Design review of a nanobody against a DUF6966 protein

The target was the DUF6966 domain-containing protein from Microbacterium hydrothermale.

Target sequence: MVTRPDEAARNRGAFVTVARSLAQFLRDHDEKRWSGSIATLAERAEAAGDGDDIRQVASQTLRLFGGMGSLNDVMLPVDGSYPREVNARLDALTSELYTAAHALIPSR

Starting nanobody, numbered sequentially along the chain: QVQLQESGGGLVQAGGSLRLSCAASGTIFSSLNMGWYRQAPGKERELVAGIFTDGSLKYADSVKSRFTISRDNAKNTVYLQMNSLKPEDTAVYYCAAKLADPLSKLYWGQGTQVTVSS

The two are predicted to dock like this:
Amino acid sequence: MVTRPDEAARNRGAFVTVARSLAQFLRDHDEKRWSGSIATLAERAEAAGDGDDIRQVASQTLRLFGGMGSLNDVMLPVDGSYPREVNARLDALTSELYTAAHALIPSR
Amino acid sequence: QVQLQESGGGLVQAGGSLRLSCAASGTIFSSLNMGWYRQAPGKERELVAGIFTDGSLKYADSVKSRFTISRDNAKNTVYLQMNSLKPEDTAVYYCAAKLADPLSKLYWGQGTQVTVSS
Repeated sequence: MVTRPDEAARNRGAFVTVARSLAQFLRDHDEKRWSGSIATLAERAEAAGDGDDIRQVASQTLRLFGGMGSLNDVMLPVDGSYPREVNARLDALTSELYTAAHALIPSR
Repeated sequence: QVQLQESGGGLVQAGGSLRLSCAASGTIFSSLNMGWYRQAPGKERELVAGIFTDGSLKYADSVKSRFTISRDNAKNTVYLQMNSLKPEDTAVYYCAAKLADPLSKLYWGQGTQVTVSS
């Protein structure tokens, strides 16, 4: 299946938008290592053309979700606990990033 | 719901050994990635060792060659053999489990204290 050019541009824009939102959210909660990593992926995606460059960004992003100690295992502390609302927001942003990254890779 | 029960922590002299165990229940054990995290006072929780459903292993550099993770699927148990212990290994050790789905979250045990005296 081949992604149409206008759909590809929308998918790249959606990826950049969610990656920046996640990076800012992580930064606001003092998670600087992951914030920096996600911000770099957003910059690369914005600068990428269609083709191998954007697919490499997508592949690298998806690899952040596998195994243990991954992006999806981050928990944000606030005042010595892990508040449900903050971490549910984190989970929503990481799930959106996963979906946006997958949309950048042709399914076949 | 995955439930995790740790055992085997305690006080040990530097150079000594301990073996931690973690029994898992509430799902098919062979479908879980399992691991050990640790948290020293004032530090963030860090992955120490992981054993994954595909059989692969992961170790923190600071414990490589000294610690060995293994699993016994018949007993639904993961082990952490800790040899040549150092004072800097002192921490609360947490068993953790994760379903293979990439968006799964970690399940945590309650933790067991390991204290290594010099």

All structures and effects on binding were computed predictions, and none was measured.

The first mutant changed the nanobody's Pro102 to Arg in CDR3, where the proline lay against target Tyr98 and made a backbone hydrogen bond to target Asn72. It ranked worse than the starting design, which remained the incumbent. No reliable binding pose emerged. The proline ring may have helped shape the loop for that hydrogen bond, which a flexible arginine would do less well.

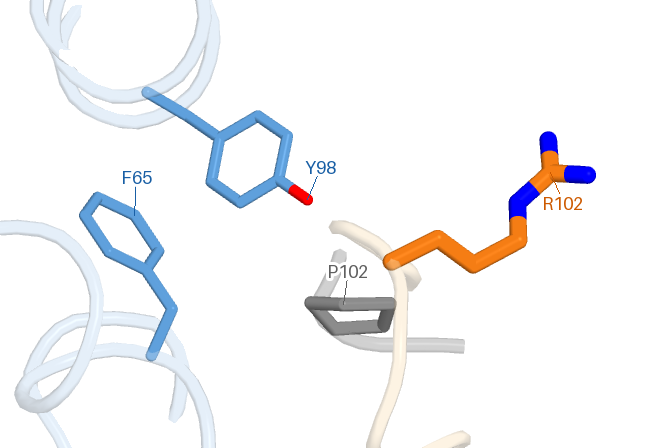
Pro102 to Arg near target Phe65 and Tyr98, with the old side chain in gray, the new one in orange and target residues in blue. Only one of the repeated predictions is pictured each time, with dashes for its possible hydrogen bonds; some don't hold up in repeat predictions, and the text doesn't count them.

Leu106 to Phe altered a CDR3 residue that rested against target Met68 and Asp73. Predicted affinity fell, and the nanobody could not be placed with confidence. Both side chains are hydrophobic, so the likely difficulty was the size or flat shape of the ring.

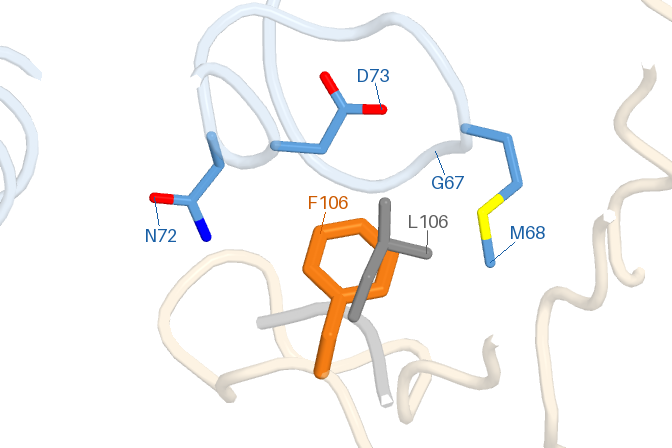
Leu106 to Phe, with target Gly67, Met68, Asn72 and Asp73.

Lys98 to Glu and Leu106 to Arg were made together in CDR3. The lysine formed a salt bridge with target Asp73 and a hydrogen bond to the backbone of target Gly67, while the leucine contacted target Met68 and Asp73. The pair was predicted to be deleterious, and its pose was uncertain. Glutamate would probably repel Asp73, and arginine would bring charge into a largely nonpolar contact, so either edit could have been responsible.

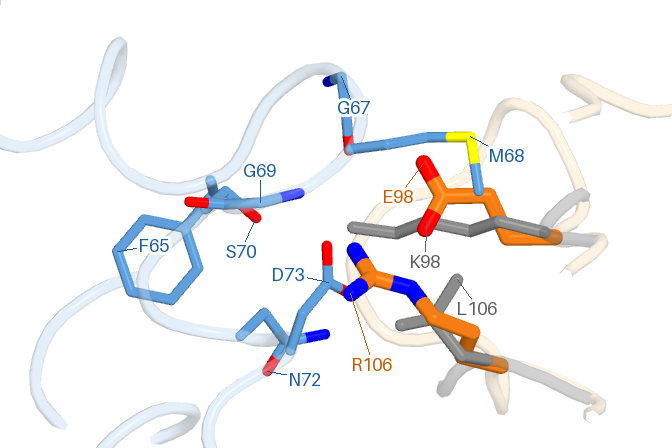
Lys98 to Glu and Leu106 to Arg, overlaid on the earlier design's pose near target Gly67, Met68, Asn72 and Asp73.

The next mutant combined Lys58 to Tyr in CDR2 with Leu106 to Thr. Lys58 only grazed target Met68, whereas Leu106 sat against it. This design ranked worse and gave no dependable pose. The shorter, more polar threonine may have covered the methionine poorly, though its effect could not be separated from that of the tyrosine.

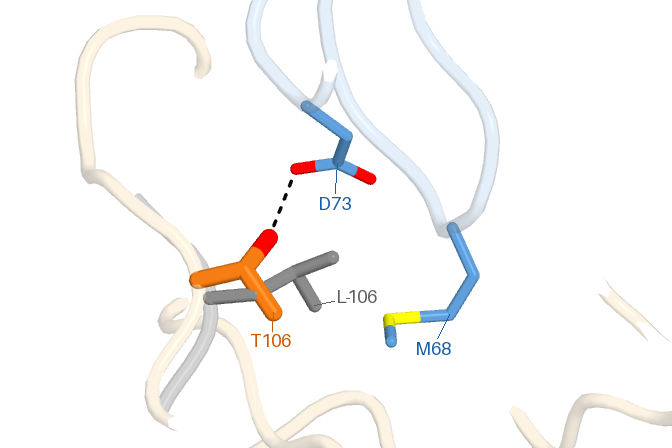
Leu106 to Thr beside target Met68 and Asp73.

Met34 to Phe changed a CDR1 residue that had only marginal contact with target Met68. The edit was predicted to be neutral and was not kept. Phenylalanine made equally little contact, suggesting that extra bulk here added nothing to the interface.

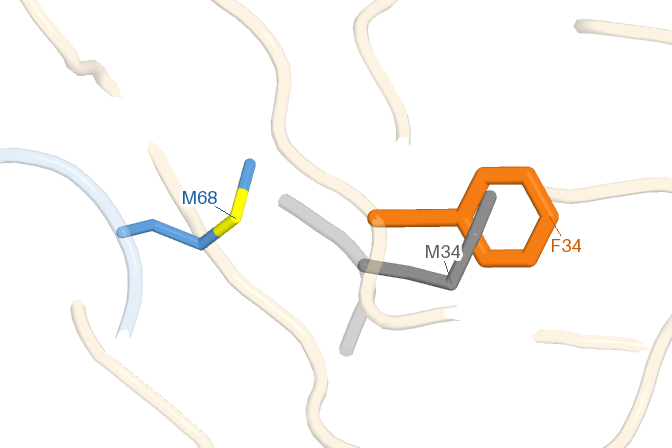
Met34 to Phe, shown with target Met68.

Gly35 to Ser in CDR1 was paired with Pro102 to Glu. The glycine was just within reach of target Met68, and the proline engaged target Asn72 and Tyr98. The mutant was expected to be a weaker binder. Its contacts could not be established, but losing the proline ring or crowding the space at position 35 were both plausible causes.

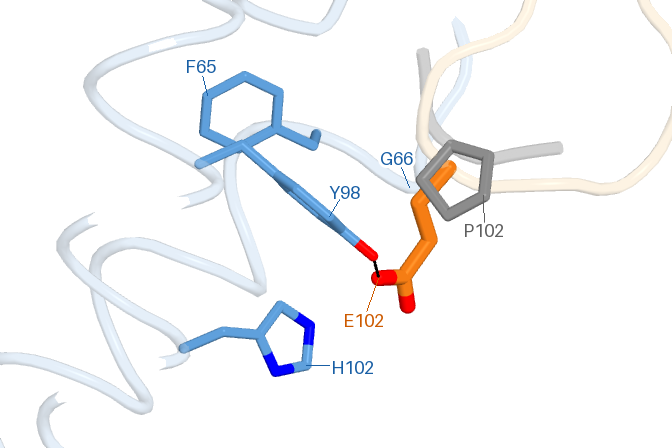
Pro102 to Glu, with target Phe65, Gly66, Tyr98 and His102.

Ala96 to Phe enlarged a residue at the base of CDR3 that lightly brushed target Met68. It ranked below the incumbent, with no trustworthy model of the complex. An aromatic ring was probably more than the space beside the methionine could hold.

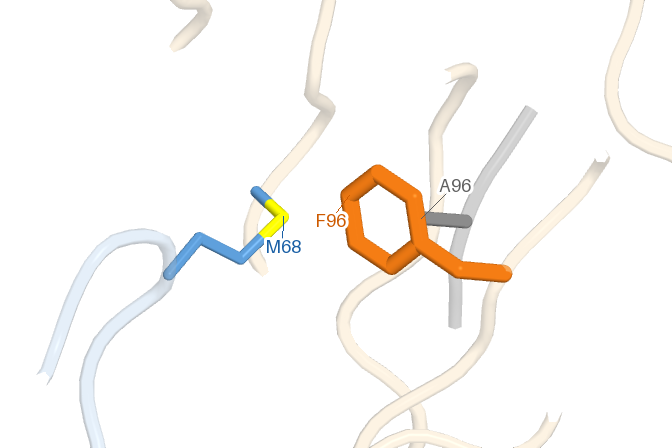
Ala96 to Phe near target Met68.

Leu103 to Phe and Lys105 to Arg came next, both in CDR3. Leu103 lay against target Phe65 and Tyr98, Lys105 formed a salt bridge with target Asp91, and both hydrogen-bonded to target Asn72. Predicted affinity dropped, and the binding geometry was left unresolved. The edits preserved hydrophobicity and positive charge respectively, so shape probably mattered at one or both sites.

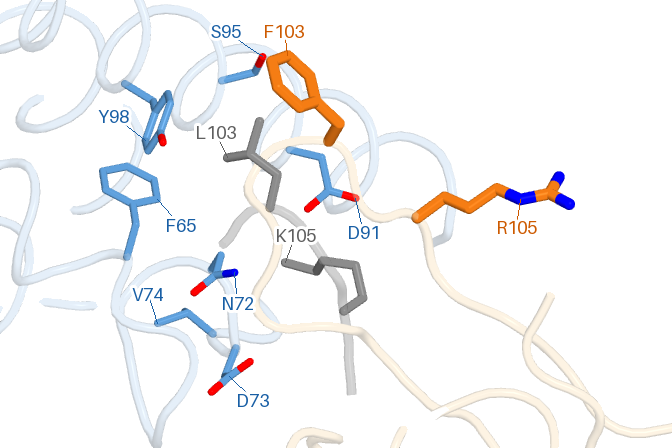
Leu103 to Phe and Lys105 to Arg among target residues including Phe65, Asn72, Asp91 and Tyr98.

Met34 to Leu revisited the CDR1 position at the fringe of target Met68. The ranking was essentially unchanged, and the starting design stayed the incumbent. Leucine scarcely reached the target either, consistent with a position that tolerated different hydrophobic side chains.

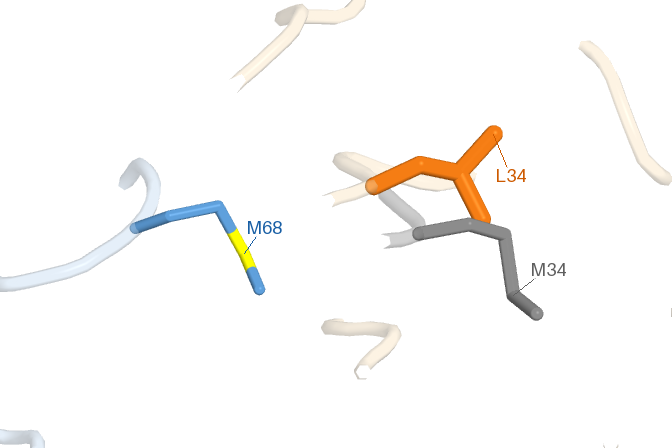
Met34 to Leu, shown with target Met68.

Asn33 to Asp in CDR1 was combined with Leu57 to Thr in CDR2. Asn33 leaned on target Met68, while Leu57 had no consistent contact with the target. The mutant ranked better and became the incumbent, carrying both edits forward. Asp33 only skimmed target Gly67 and Met68, and Thr57 still made no steady contact. The contacts did not explain the gain, and neither edit could be credited alone.

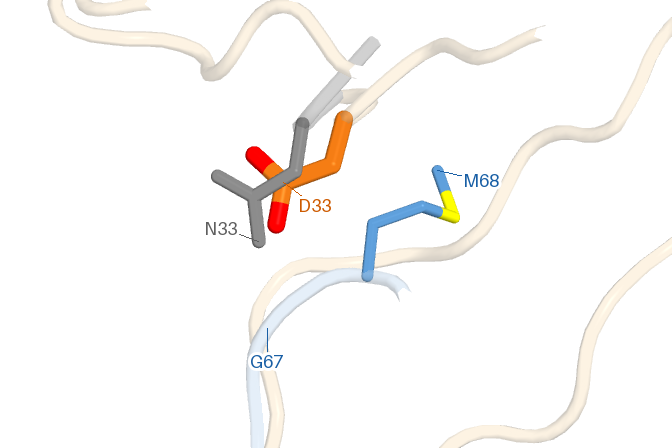
Asn33 to Asp beside target Gly67 and Met68.

Ala96 to Gln and Ser104 to Lys were then made in CDR3. The alanine had slight contact with target Met68, and the serine's backbone hydrogen-bonded to target Asn72. Predicted affinity fell sharply, and no convincing pose was found. Glutamine may have been too long or polar for position 96, or lysine may have disturbed the loop alongside Asn72.

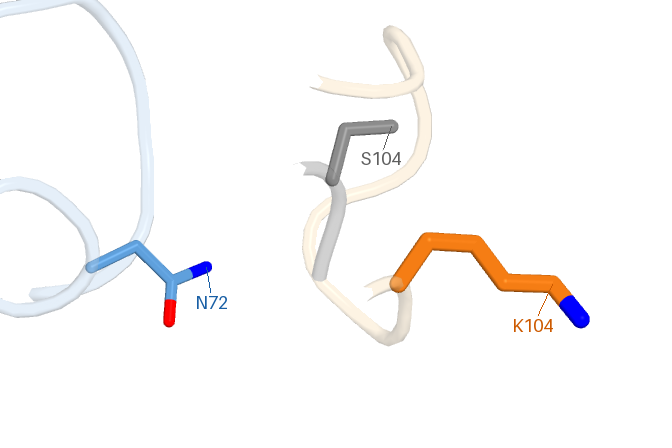
Ser104 to Lys near target Asn72.

Phe52 to Asp replaced a CDR2 ring that lay over target Gly67 and Met68. The edit was predicted to be beneficial and joined the incumbent. Asp52 hydrogen-bonded to the backbone of Met68, and the nanobody's Asp33 and Lys58 settled against that residue. In the framework, Glu44 gained contact with target Pro77 and was no longer close to the like charge of target Glu31, while Tyr37 lost its contact with Met68 and its hydrogen bond to target Gly69. The benefit may have come from this broader resettling as much as from the new bond.

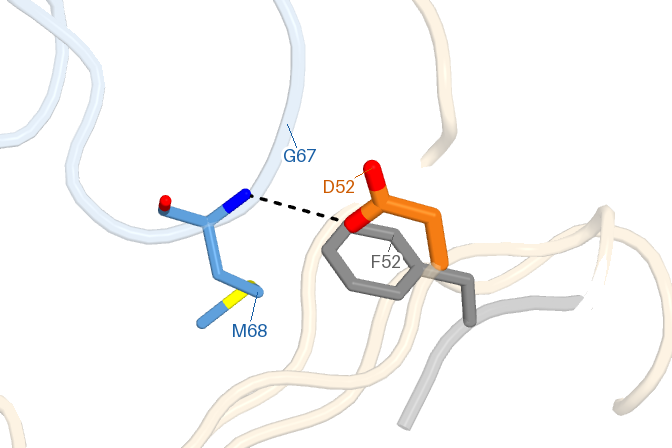
Phe52 to Asp, with target Gly67 and Met68.

Met34 to Ala and Ala96 to Val changed two nanobody residues that each hardly reached target Met68. Predicted affinity rose, and both edits were carried forward. Val96 now fitted against Met68, while Ala34 stayed peripheral. Framework Arg45 gained contact with target Tyr82, and the nanobody's Asp52 lost its hydrogen bond to Met68. Valine plausibly filled a small nonpolar gap that could not accommodate phenylalanine, although it was never tested without Ala34.

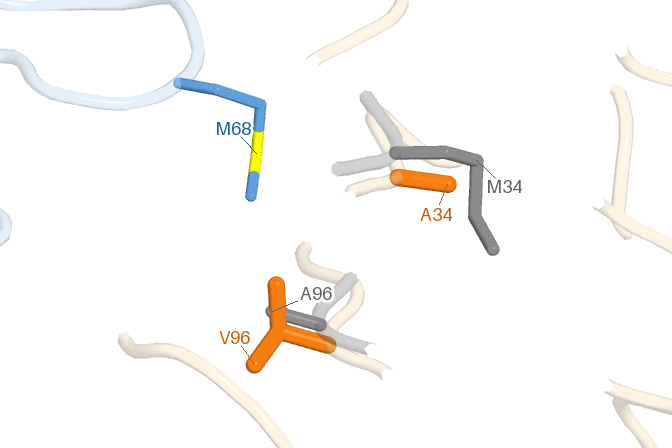
Ala96 to Val and Met34 to Ala around target Met68.

Pro102 to Lys was next paired with Leu106 to Phe. In the incumbent, the proline contacted target Asn72 and Tyr98, and the leucine target Met68 and Asp73. The mutant ranked far worse. Both new residues kept those partners, and Lys102 also reached target Phe65. However, the nanobody's Val96 and Lys98 lost contact with Met68, and Lys98 lost its hydrogen bond to target Gly67. The phenylalanine, already unfavorable alone, may have pushed these neighbors off the target, though losing the proline could also have contributed.

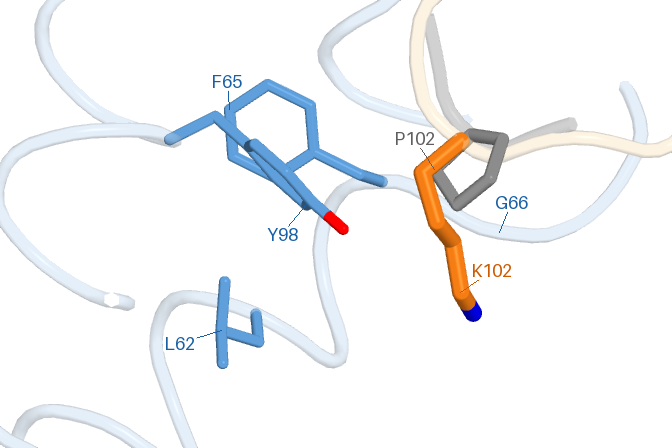
Pro102 to Lys, with target Leu62, Phe65, Gly66 and Tyr98.

Gly35 to Thr was combined with Lys58 to Arg. The nanobody's Gly35 made only glancing contact with target Met68, while Lys58 by now lay along that residue and hydrogen-bonded to its backbone. This design was expected to be a much weaker binder, and its placement was uncertain. As with serine earlier, a side chain at position 35 may have caused crowding, or arginine's broader tip may have fitted poorly.

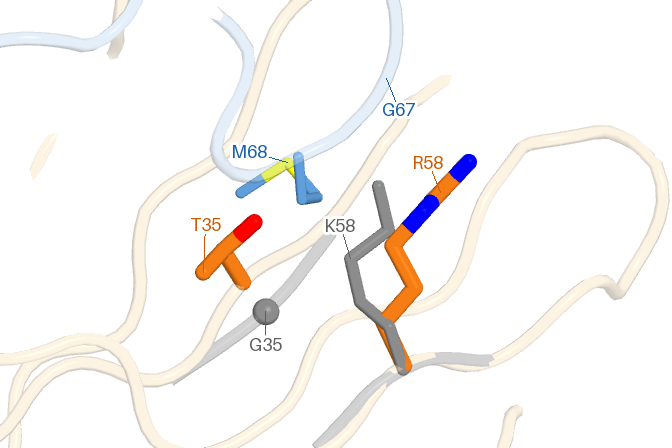
Lys58 to Arg and Gly35 to Thr, overlaid on the earlier design's pose near target Gly67 and Met68.

Ala34 to Ile was made with Leu103 to Asp. The alanine sat at the edge of target Met68, while the leucine contacted target Phe65 and Tyr98 and made a backbone hydrogen bond to target Asn72. The pair was predicted to be strongly deleterious. Asp103 lost the leucine's interactions and merely grazed target Asn72 and Ser95. The nanobody's Lys105 also lost its bond to the Asn72 backbone, although Asp52 regained its bond to Met68. Ile34 remained peripheral at a previously tolerant position, so the likelier cause was placing a carboxylate against an aromatic patch.

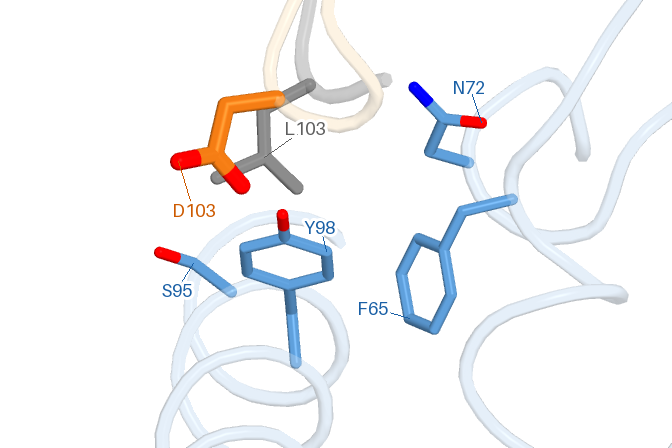
Leu103 to Asp, with target Phe65, Asn72, Ser95 and Tyr98.

The best design overall carried Asn33 to Asp, Met34 to Ala, Phe52 to Asp, Leu57 to Thr and Ala96 to Val. It ranked far better than the start, and its interface was predicted with moderate confidence.

Final sequence: QVQLQESGGGLVQAGGSLRLSCAASGTIFSSLDAGWYRQAPGKERELVAGIDTDGSTKYADSVKSRFTISRDNAKNTVYLQMNSLKPEDTAVYYCVAKLADPLSKLYWGQGTQVTVSS

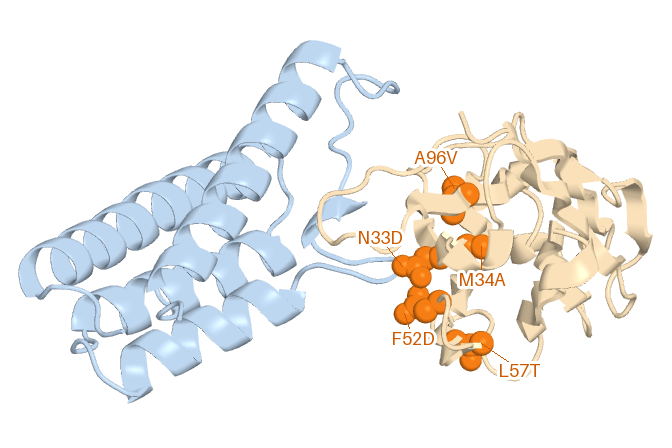
The final complex, with the target in pale blue, the nanobody in pale orange and side chains that differ from the start as orange spheres.

The predictions favored a binder that surrounded target Met68 without crowding it. The nanobody's Asp33, Leu47, Lys58, Val96, Lys98 and Leu106 formed that enclosure, with a small hydrophobic residue preferred at 96, leucine at 106 and glycine retained nearby at 35. Aspartate was favored over phenylalanine at 52, even though its hydrogen bond did not persist. Framework Glu44, Arg45 and Trp108 extended the interface to target Pro77, Tyr82 and Met75, but were never varied.

The predictions also favored keeping binder residues 102 to 105 hydrogen-bonded to target Asn72, with nonpolar Pro102 and Leu103 against the patch formed by target Phe65 and Tyr98. Binder lysines at 98 and 105 supplied the positive charges for target Asp73 and Asp91. The clearest things to avoid were phenylalanine at 96 or 106 and arginine in place of Pro102. Acidic residues at 98 or 103 and added bulk at 35 also looked unfavorable, although that evidence came only from paired edits.